# Side-chain mutations in a minibinder against a Chloroflexota winged helix-turn helix protein

A site that mixes positive charge with exposed hydrocarbon poses two chemical problems at once. Its arginines and lysines are costly to remove from water unless they receive polar partners, while its leucines are best covered by nonpolar groups of matching shape. The target here, a winged helix-turn helix domain-containing protein from Chloroflexota, presents such a surface, built mostly from helices.

Target sequence: MALYVRKTTEAEDRQLRTWSAGKDPTLRHRAKVVLLSSQGYRVPEIGPLLGSHPANLRKWIHRFNRDGCDGLRTVRSGGPRVRISSQQRSAIVNLARARPREMGLNFTSWTLHRLAQQAVKAGIVDRISHEYVRQILLQAGYEGRGDKSLHQ

Starting sequence of the 71-residue minibinder: MTKKEVFAKFQETKYDFIVNVLQVFHDFKKNEREGKLDESGIQAFIDGLTSALNTFEANMKKNIELLKKAQ

A model of the two together, with the target as the first chain:
Amino acid sequence: MALYVRKTTEAEDRQLRTWSAGKDPTLRHRAKVVLLSSQGYRVPEIGPLLGSHPANLRKWIHRFNRDGCDGLRTVRSGGPRVRISSQQRSAIVNLARARPREMGLNFTSWTLHRLAQQAVKAGIVDRISHEYVRQILLQAGYEGRGDKSLHQ
Amino acid sequence: MTKKEVFAKFQETKYDFIVNVLQVFHDFKKNEREGKLDESGIQAFIDGLTSALNTFEANMKKNIELLKKAQ
Repeated sequence: MALYVRKTTEAEDRQLRTWSAGKDPTLRHRAKVVLLSSQGYRVPEIGPLLGSHPANLRKWIHRFNRDGCDGLRTVRSGGPRVRISSQQRSAIVNLARARPREMGLNFTSWTLHRLAQQAVKAGIVDRISHEYVRQILLQAGYEGRGDKSLHQ
Repeated sequence: MTKKEVFAKFQETKYDFIVNVLQVFHDFKKNEREGKLDESGIQAFIDGLTSALNTFEANMKKNIELLKKAQ
């Protein structure tokens, strides 16, 4: 069965039309997805019209069906900082301070990519970029390495 | 503004136009189903389409000026 946006209320339709014409490019895109789906367009039809990947389209249709217009809003500033708890941030900082060989790893020094990979592998986070690891370390005042490999 | 950022604005103008036009036709078909396609309903369709065209032209003019200044 094809995925569609559920029947919208008049208030929801009005909000979606406002966002579709608004200044926020993120809400504008999400509103366009929902509006086209509410008009009977299937995900394979919307993709070419908006230049958007089907997975992204399905994400916003599902969120709208669950939470209405509120499901389209950016969650708490959108920053990776908001998604990662203080305990998770501390665990990543502690990981960076540990020696890889003492953890049984086959290399002697961290890079940002290795830290990001190990943070996922150790179950600290489900997903993280090396750039976000860099930001976490900077925000925590990580200064002990002055570390060119962490810049990579 | 970079040329890449300006080209993104051209793409956004295209997507706005597509959605606006499809919305105008959707509203027209809804009015037809509901028996509301009188003279005012036909005029609303014409006005909606005219507005979509004018918005597209205005945004294209803005994007062309941005392109002339782009780095």

The binder meets the site with its first helix. Its Glu12, Asp16 and Asp27 form salt bridges, Tyr15, Val19 and Leu22 supply largely nonpolar contacts, and Gln23 and His26 meet Gln39 of the target. Each trial mutates the running best, initially the starting design, and is compared with it. All structures and outcomes are computed predictions, assessed at the interface, and none has been measured.

(1) Glu12Tyr/Asp16Tyr replaces two binder acids that form salt bridges with target Arg28 and Lys32, respectively. As modeled, the pair appears to impair binding severely. The variant has no reliable placement on the target, so no new contacts can be assigned. Neutral tyrosines cannot reproduce the charge pairing, which is a likely cause, although the share of each mutation is unknown.

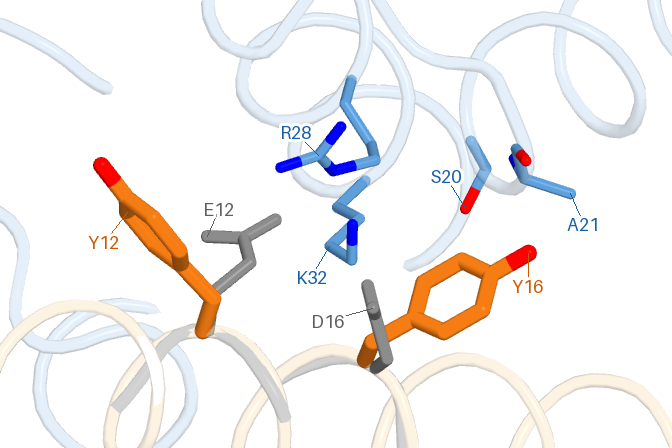
Glu12Tyr/Asp16Tyr laid onto the earlier design's pose, with old side chains in gray, new ones in orange, and target Ser20, Ala21, Arg28 and Lys32 in blue. These views use one predicted model apiece and draw its polar contacts as dashes; the text counts only contacts that most of the models share.

(2) Val19Asp/Asp27Gln alters a valine that rests against target Lys32 and Leu36 and an aspartate that pairs with target Arg17. Upon these mutations, the complex is predicted to form far less readily. No convincing bound arrangement emerges. A carboxylate beside a leucine may be costly to desolvate, and glutamine offers the arginine no countercharge; either could be responsible.

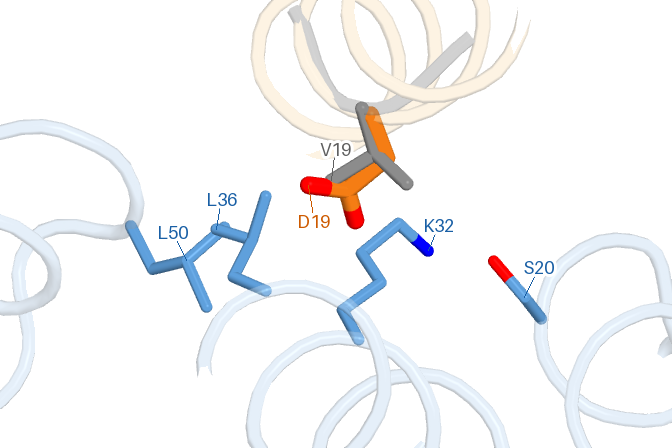
Val19Asp laid onto the earlier design's pose, with target Ser20, Lys32, Leu36 and Leu50.

(3) Leu22Thr/Asp27Tyr changes the binder leucine lying against target Tyr41, together with the acidic partner of target Arg17. The computed verdict on binding is strongly unfavorable, and the position of the binder becomes uncertain. Threonine offers less hydrocarbon than leucine and tyrosine lacks the charge, so a nonpolar contact and an ionic one may weaken together.

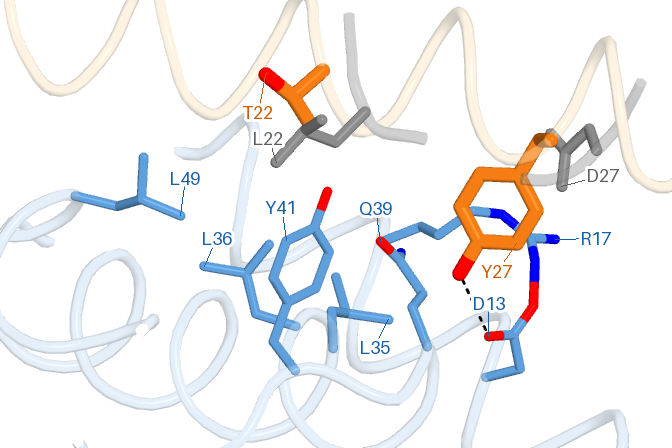
Leu22Thr/Asp27Tyr, with target residues including Arg17, Leu36, Tyr41 and Leu49.

(4) Asp16Ile/Ile18Ser replaces the aspartate paired with target Lys32 and an isoleucine that only grazes target Leu49. Benchmarked against the running best, the variant ranks far lower for predicted binding. Its contacts cannot be read with confidence. The missing charge is the more obvious suspect, but serine, a modest helix former, could also destabilize the binding helix.

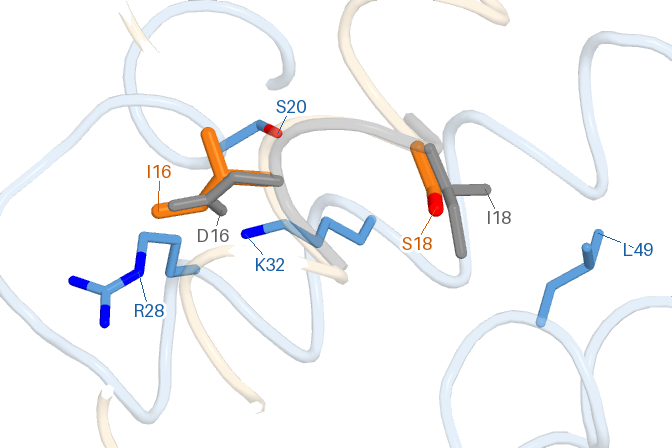
Asp16Ile/Ile18Ser superimposed on the earlier design's pose, with target Ser20, Arg28, Lys32 and Leu49.

(5) Gln23Glu acts on a binder glutamine that lies against target Arg17 and hydrogen bonds to target Gln39. When modeled, this mutation appears to impair binding greatly, leaving no well-defined complex. Glutamate has nearly the same shape but cannot donate a hydrogen bond, which suggests that a neutral amide suits this position better than an acid, even beside an arginine.

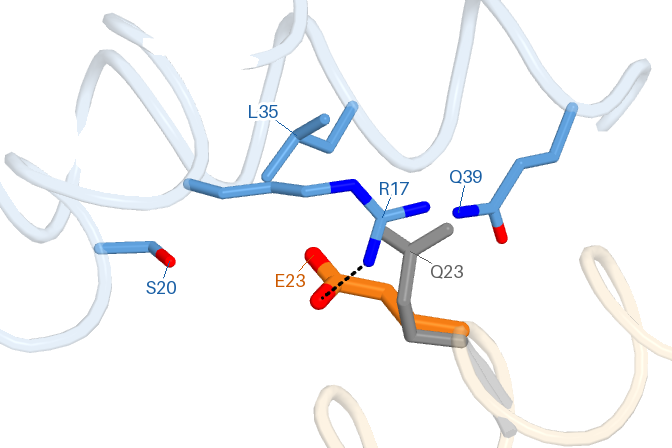
Gln23Glu, with target Arg17, Ser20, Leu35 and Gln39.

(6) Asp27Pro exchanges the binder's salt-bridge partner for target Arg17 for a cyclic residue. With this mutation, the complex is expected to form much less readily, and no dependable geometry is found. Proline removes the charge and also lacks the backbone amide hydrogen used within a helix, so both the interface and the local fold may suffer.

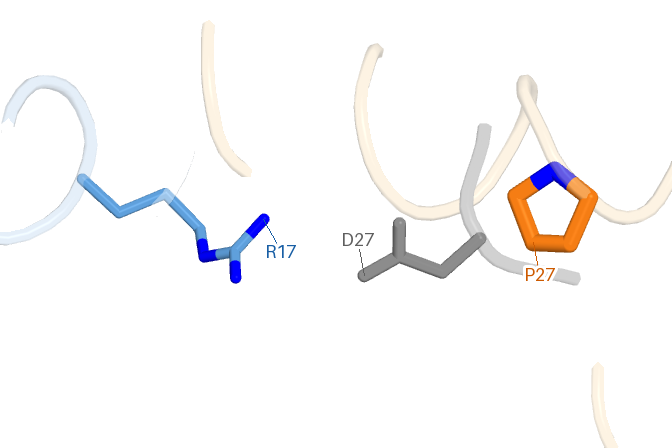
Asp27Pro, with target Arg17.

(7) Tyr15Phe/Glu34Lys changes a binder tyrosine that covers target Leu49, Leu50 and Gly51 and hydrogen bonds to the Leu50 backbone, along with a glutamate that has no lasting target contact. For this pair, the predicted verdict is strongly unfavorable. The binder cannot be placed reliably. Loss of the hydroxyl may matter, as may a charge reversal that makes the binder less complementary to a basic site.

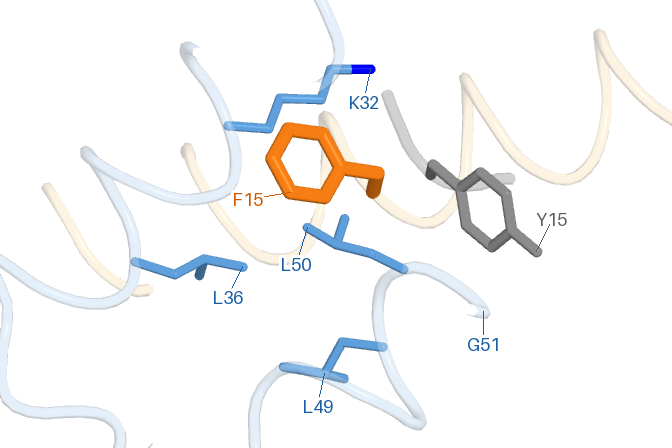
Tyr15Phe, with target Lys32, Leu36, Leu49, Leu50 and Gly51.

(8) Leu22Ile/Ile46Lys alters the leucine against target Tyr41 and a residue of the binder's second helix that makes no persistent target contact. Set against the running best, the variant ranks higher for predicted binding, and both mutations are carried forward. Ile22 reaches target Leu49 as well as Tyr41, whereas Lys46 remains unengaged. Binder Asp16 gives up its salt bridge with target Lys32 and now pairs with target Arg28. The branching of isoleucine plausibly fits the patch better, but an indirect contribution from Lys46 cannot be excluded.

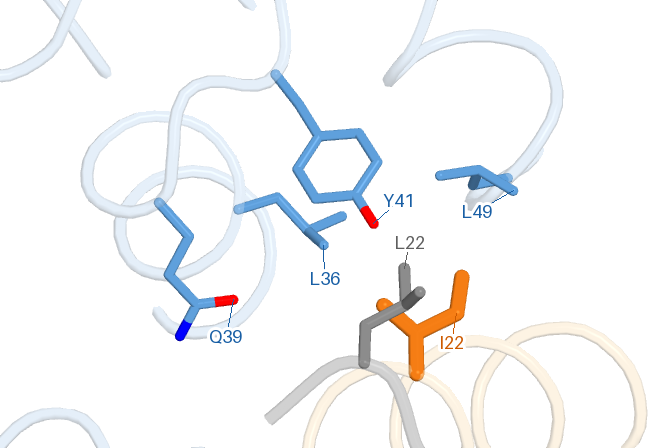
Leu22Ile, with target Leu36, Gln39, Tyr41 and Leu49.

(9) Asp27Ile puts a hydrocarbon side chain in place of the binder acid paired with target Arg17. In the model, it appears to weaken binding sharply. Isoleucine makes only glancing contact with the arginine. Because nothing else is mutated, the result points to the salt bridge as the important loss.

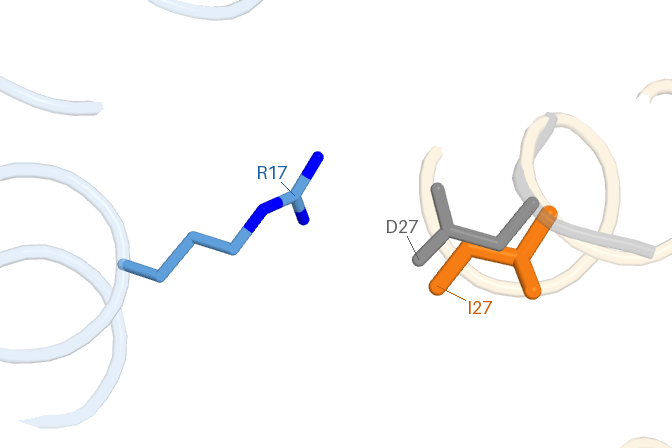
Asp27Ile, with target Arg17.

(10) Tyr15Lys/Asp27Trp replaces the ring covering target Leu49, Leu50 and Gly51 and the acid facing target Arg17. Upon this double mutation, the complex is predicted to form less readily. The binder adopts a different pose, in which Lys15 has no stable partner and Trp27 lies against target Val75, Gly79 and Pro80. These new contacts apparently do not repay the loss of the original ones.

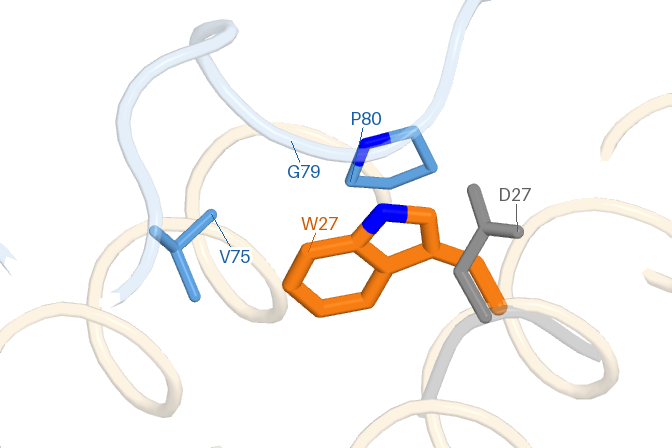
Asp27Trp, with the old binder laid onto the new pose and target Val75, Gly79 and Pro80 drawn.

(11) Asp16Glu lengthens a binder side chain that touches target Arg28 and Lys32 and forms a salt bridge with the former. The computed verdict is strongly unfavorable, with no trustworthy bound structure. Since the charge is conserved, the position seems sensitive to the reach or flexibility of the side chain that carries it.

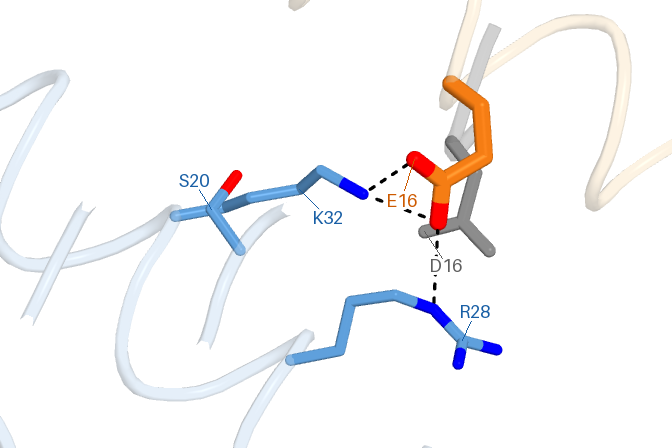
Asp16Glu, with target Ser20, Arg28 and Lys32.

(12) Tyr15Phe/Ile18Met changes the tyrosine over target Leu49, Leu50 and Gly51 and the isoleucine that brushes Leu49. Compared with the running best, the variant ranks far lower for predicted binding. Phe15 keeps the same neighbors and Met18 engages target Leu49 more fully, so the contacts do not explain the decline. Tyr15Phe is shared with trial 7, but neither trial isolates it.

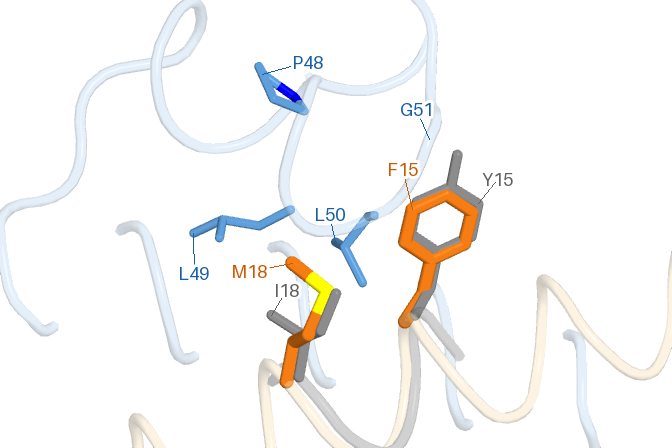
Tyr15Phe/Ile18Met, with target Pro48, Leu49, Leu50 and Gly51.

(13) Ile22Met substitutes an unbranched chain for the binder isoleucine seated against target Tyr41 and Leu49. The modeled effect is a large impairment of binding. Methionine touches the same two residues, leaving no lost partner to blame. Its greater flexibility may make it more costly to hold in place than the branched isoleucine.

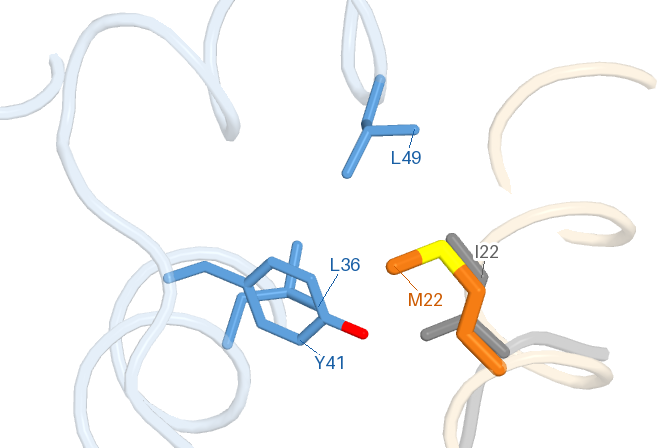
Ile22Met, with target Leu36, Tyr41 and Leu49.

(14) Gly41Lys adds a charged side chain to the binder's second helix, at a position with no regular target contact. After this mutation, the complex is predicted to form about as readily, and the running best is retained. The lysine also finds no partner on the target, and its distance from the interface probably accounts for the tolerance.

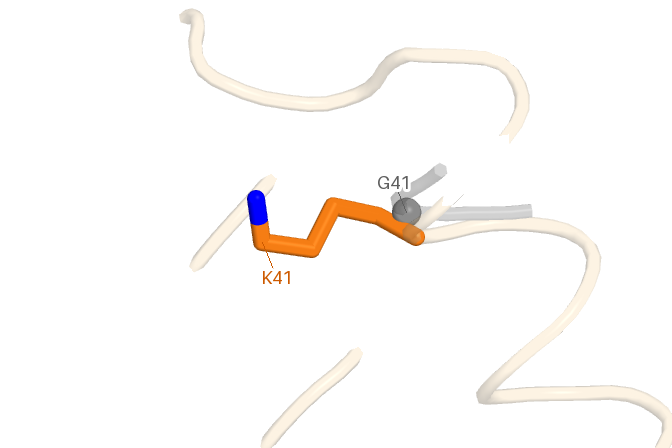
Gly41Lys, with no target residue close enough to be drawn.

(15) Asp16Met/Asp27Glu changes the binder aspartates paired with target Arg28 and Arg17, respectively. Here the predicted verdict on binding is strongly unfavorable, and the bound orientation is unresolved. Methionine removes one charge and glutamate may misplace the other, but the effect of glutamate alone at position 27 remains unknown.

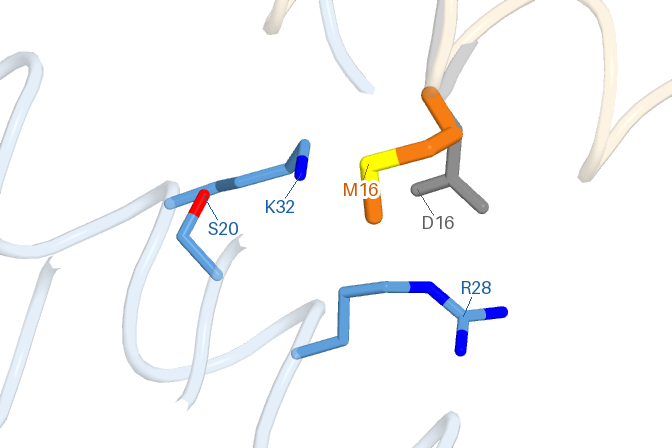
Asp16Met laid onto the earlier design's pose, with target Ser20, Arg28 and Lys32.

(16) Val19Phe enlarges a binder residue that now touches target Lys32, Leu36 and Leu50. Benchmarked against the running best, the variant ranks higher for predicted binding, and the mutation is carried forward. Phe19 keeps those neighbors and adds target Ser20 and Leu35. Binder Asp16 loses its close packing with target Arg28 and Lys32, and its salt bridge returns from Arg28 to Lys32. The ring probably fills a largely nonpolar space that valine only partly occupies and for which the aspartate of trial 2 is poorly suited.

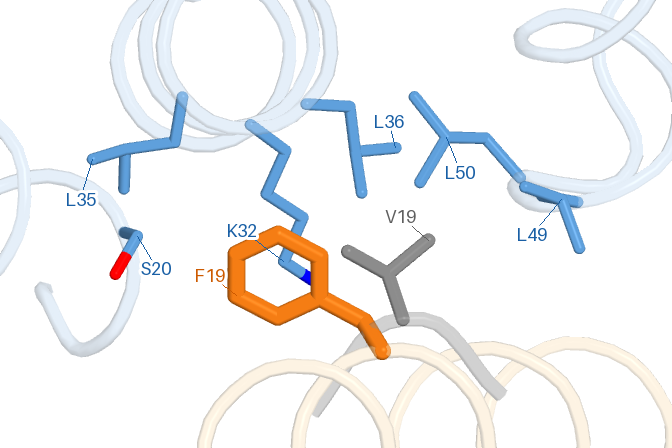
Val19Phe, with target Ser20, Lys32, Leu35, Leu36, Leu49 and Leu50.

(17) Tyr15Glu places an acid where the binder's ring spans target Leu49, Leu50 and Gly51. As modeled, it appears to impair binding. Glu15 retains only Leu50, and binder Phe19 loses its own contact with that target residue. A charged side chain is likely a poor cover for this nonpolar patch, in keeping with the unengaged lysine of trial 10.

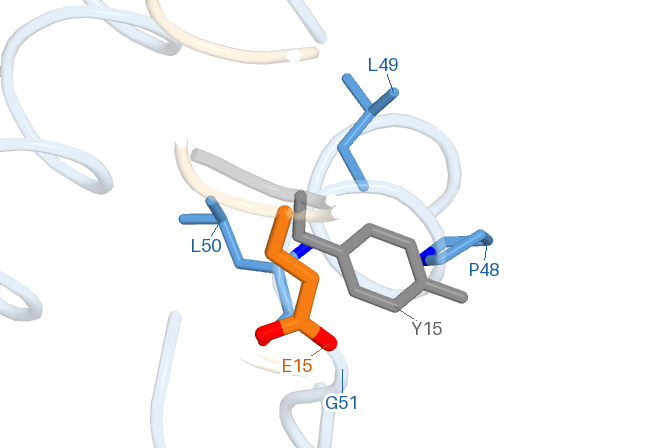
Tyr15Glu, with target Pro48, Leu49, Leu50 and Gly51.

(18) Asp16Phe/Asp27Ser replaces the binder acids paired with target Lys32 and Arg17. Upon these mutations, the complex is expected to form less readily. Phe16 leans on target Arg28, while Ser27 has no consistent partner. Elsewhere, binder Gln23 gains a hydrogen bond to target Arg17, and Phe19 parts from target Leu35 and Leu50. The gains seem insufficient to offset the lost salt bridges and reduced packing.

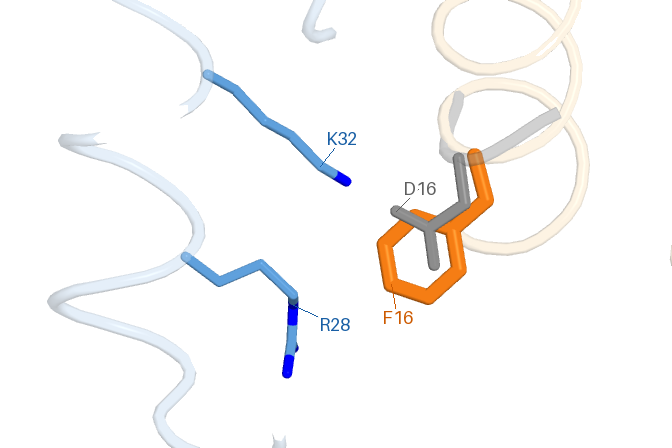
Asp16Phe, with target Arg28 and Lys32.

(19) Asp16Tyr/Asp27Trp puts aromatic residues in place of the same partners of target Lys32 and Arg17. Relative to the running best, the variant ranks far lower for predicted binding. Tyr16 scarcely reaches the lysine, and Trp27 rests on the arginine without pairing its charge. Binder Glu12 also loses its salt bridge to target Arg28, and Phe19 its contact with target Leu50, suggesting that the bulky rings disturb the seating of the helix.

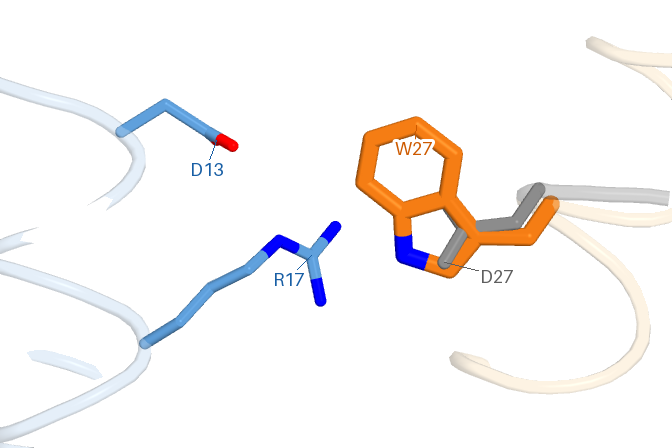
Asp27Trp, with target Asp13 and Arg17.

The best design overall is Val19Phe/Leu22Ile/Ile46Lys. It ranks far above the starting design for predicted binding, and its interface is modeled with confidence.

Final sequence: MTKKEVFAKFQETKYDFIFNVIQVFHDFKKNEREGKLDESGIQAFKDGLTSALNTFEANMKKNIELLKKAQ

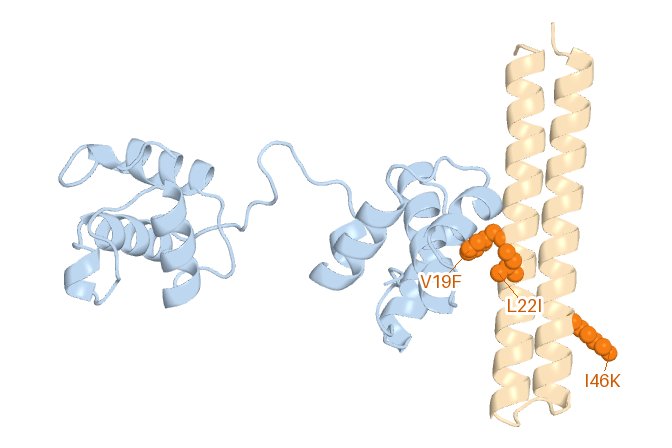
The whole final complex, with the target in pale blue, the binder in pale orange, and the side chains changed by Val19Phe/Leu22Ile/Ile46Lys as orange spheres.

The predictions favor a binder helix with a closely fitted nonpolar center and acids placed to meet the surrounding basic residues. At the center, position 19 favors phenylalanine, which reaches target Ser20, Lys32, Leu35, Leu36 and Leu50. Position 22 favors a branched hydrocarbon against target Leu36, Tyr41 and Leu49, although the advantage of isoleucine over leucine is not separated from Ile46Lys. Position 15 is best left as tyrosine, covering target Leu49, Leu50 and Gly51.

Around this center, the favored design pairs binder Glu12, Asp16 and Asp27 with target Arg28, Lys32 and Arg17, and keeps Gln23 and His26 against target Gln39. Single mutations support both aspartates and the neutral amide of Gln23, whereas Glu12 is changed only in combination and His26 is untested. The predictions argue against trading the aspartates for hydrophobic bulk, introducing charge at positions 15 and 23 and probably 19, and placing proline at position 27. Even Asp16Glu and Ile22Met carry large computed penalties, so this site appears to select side chains for length and shape as well as for chemical class.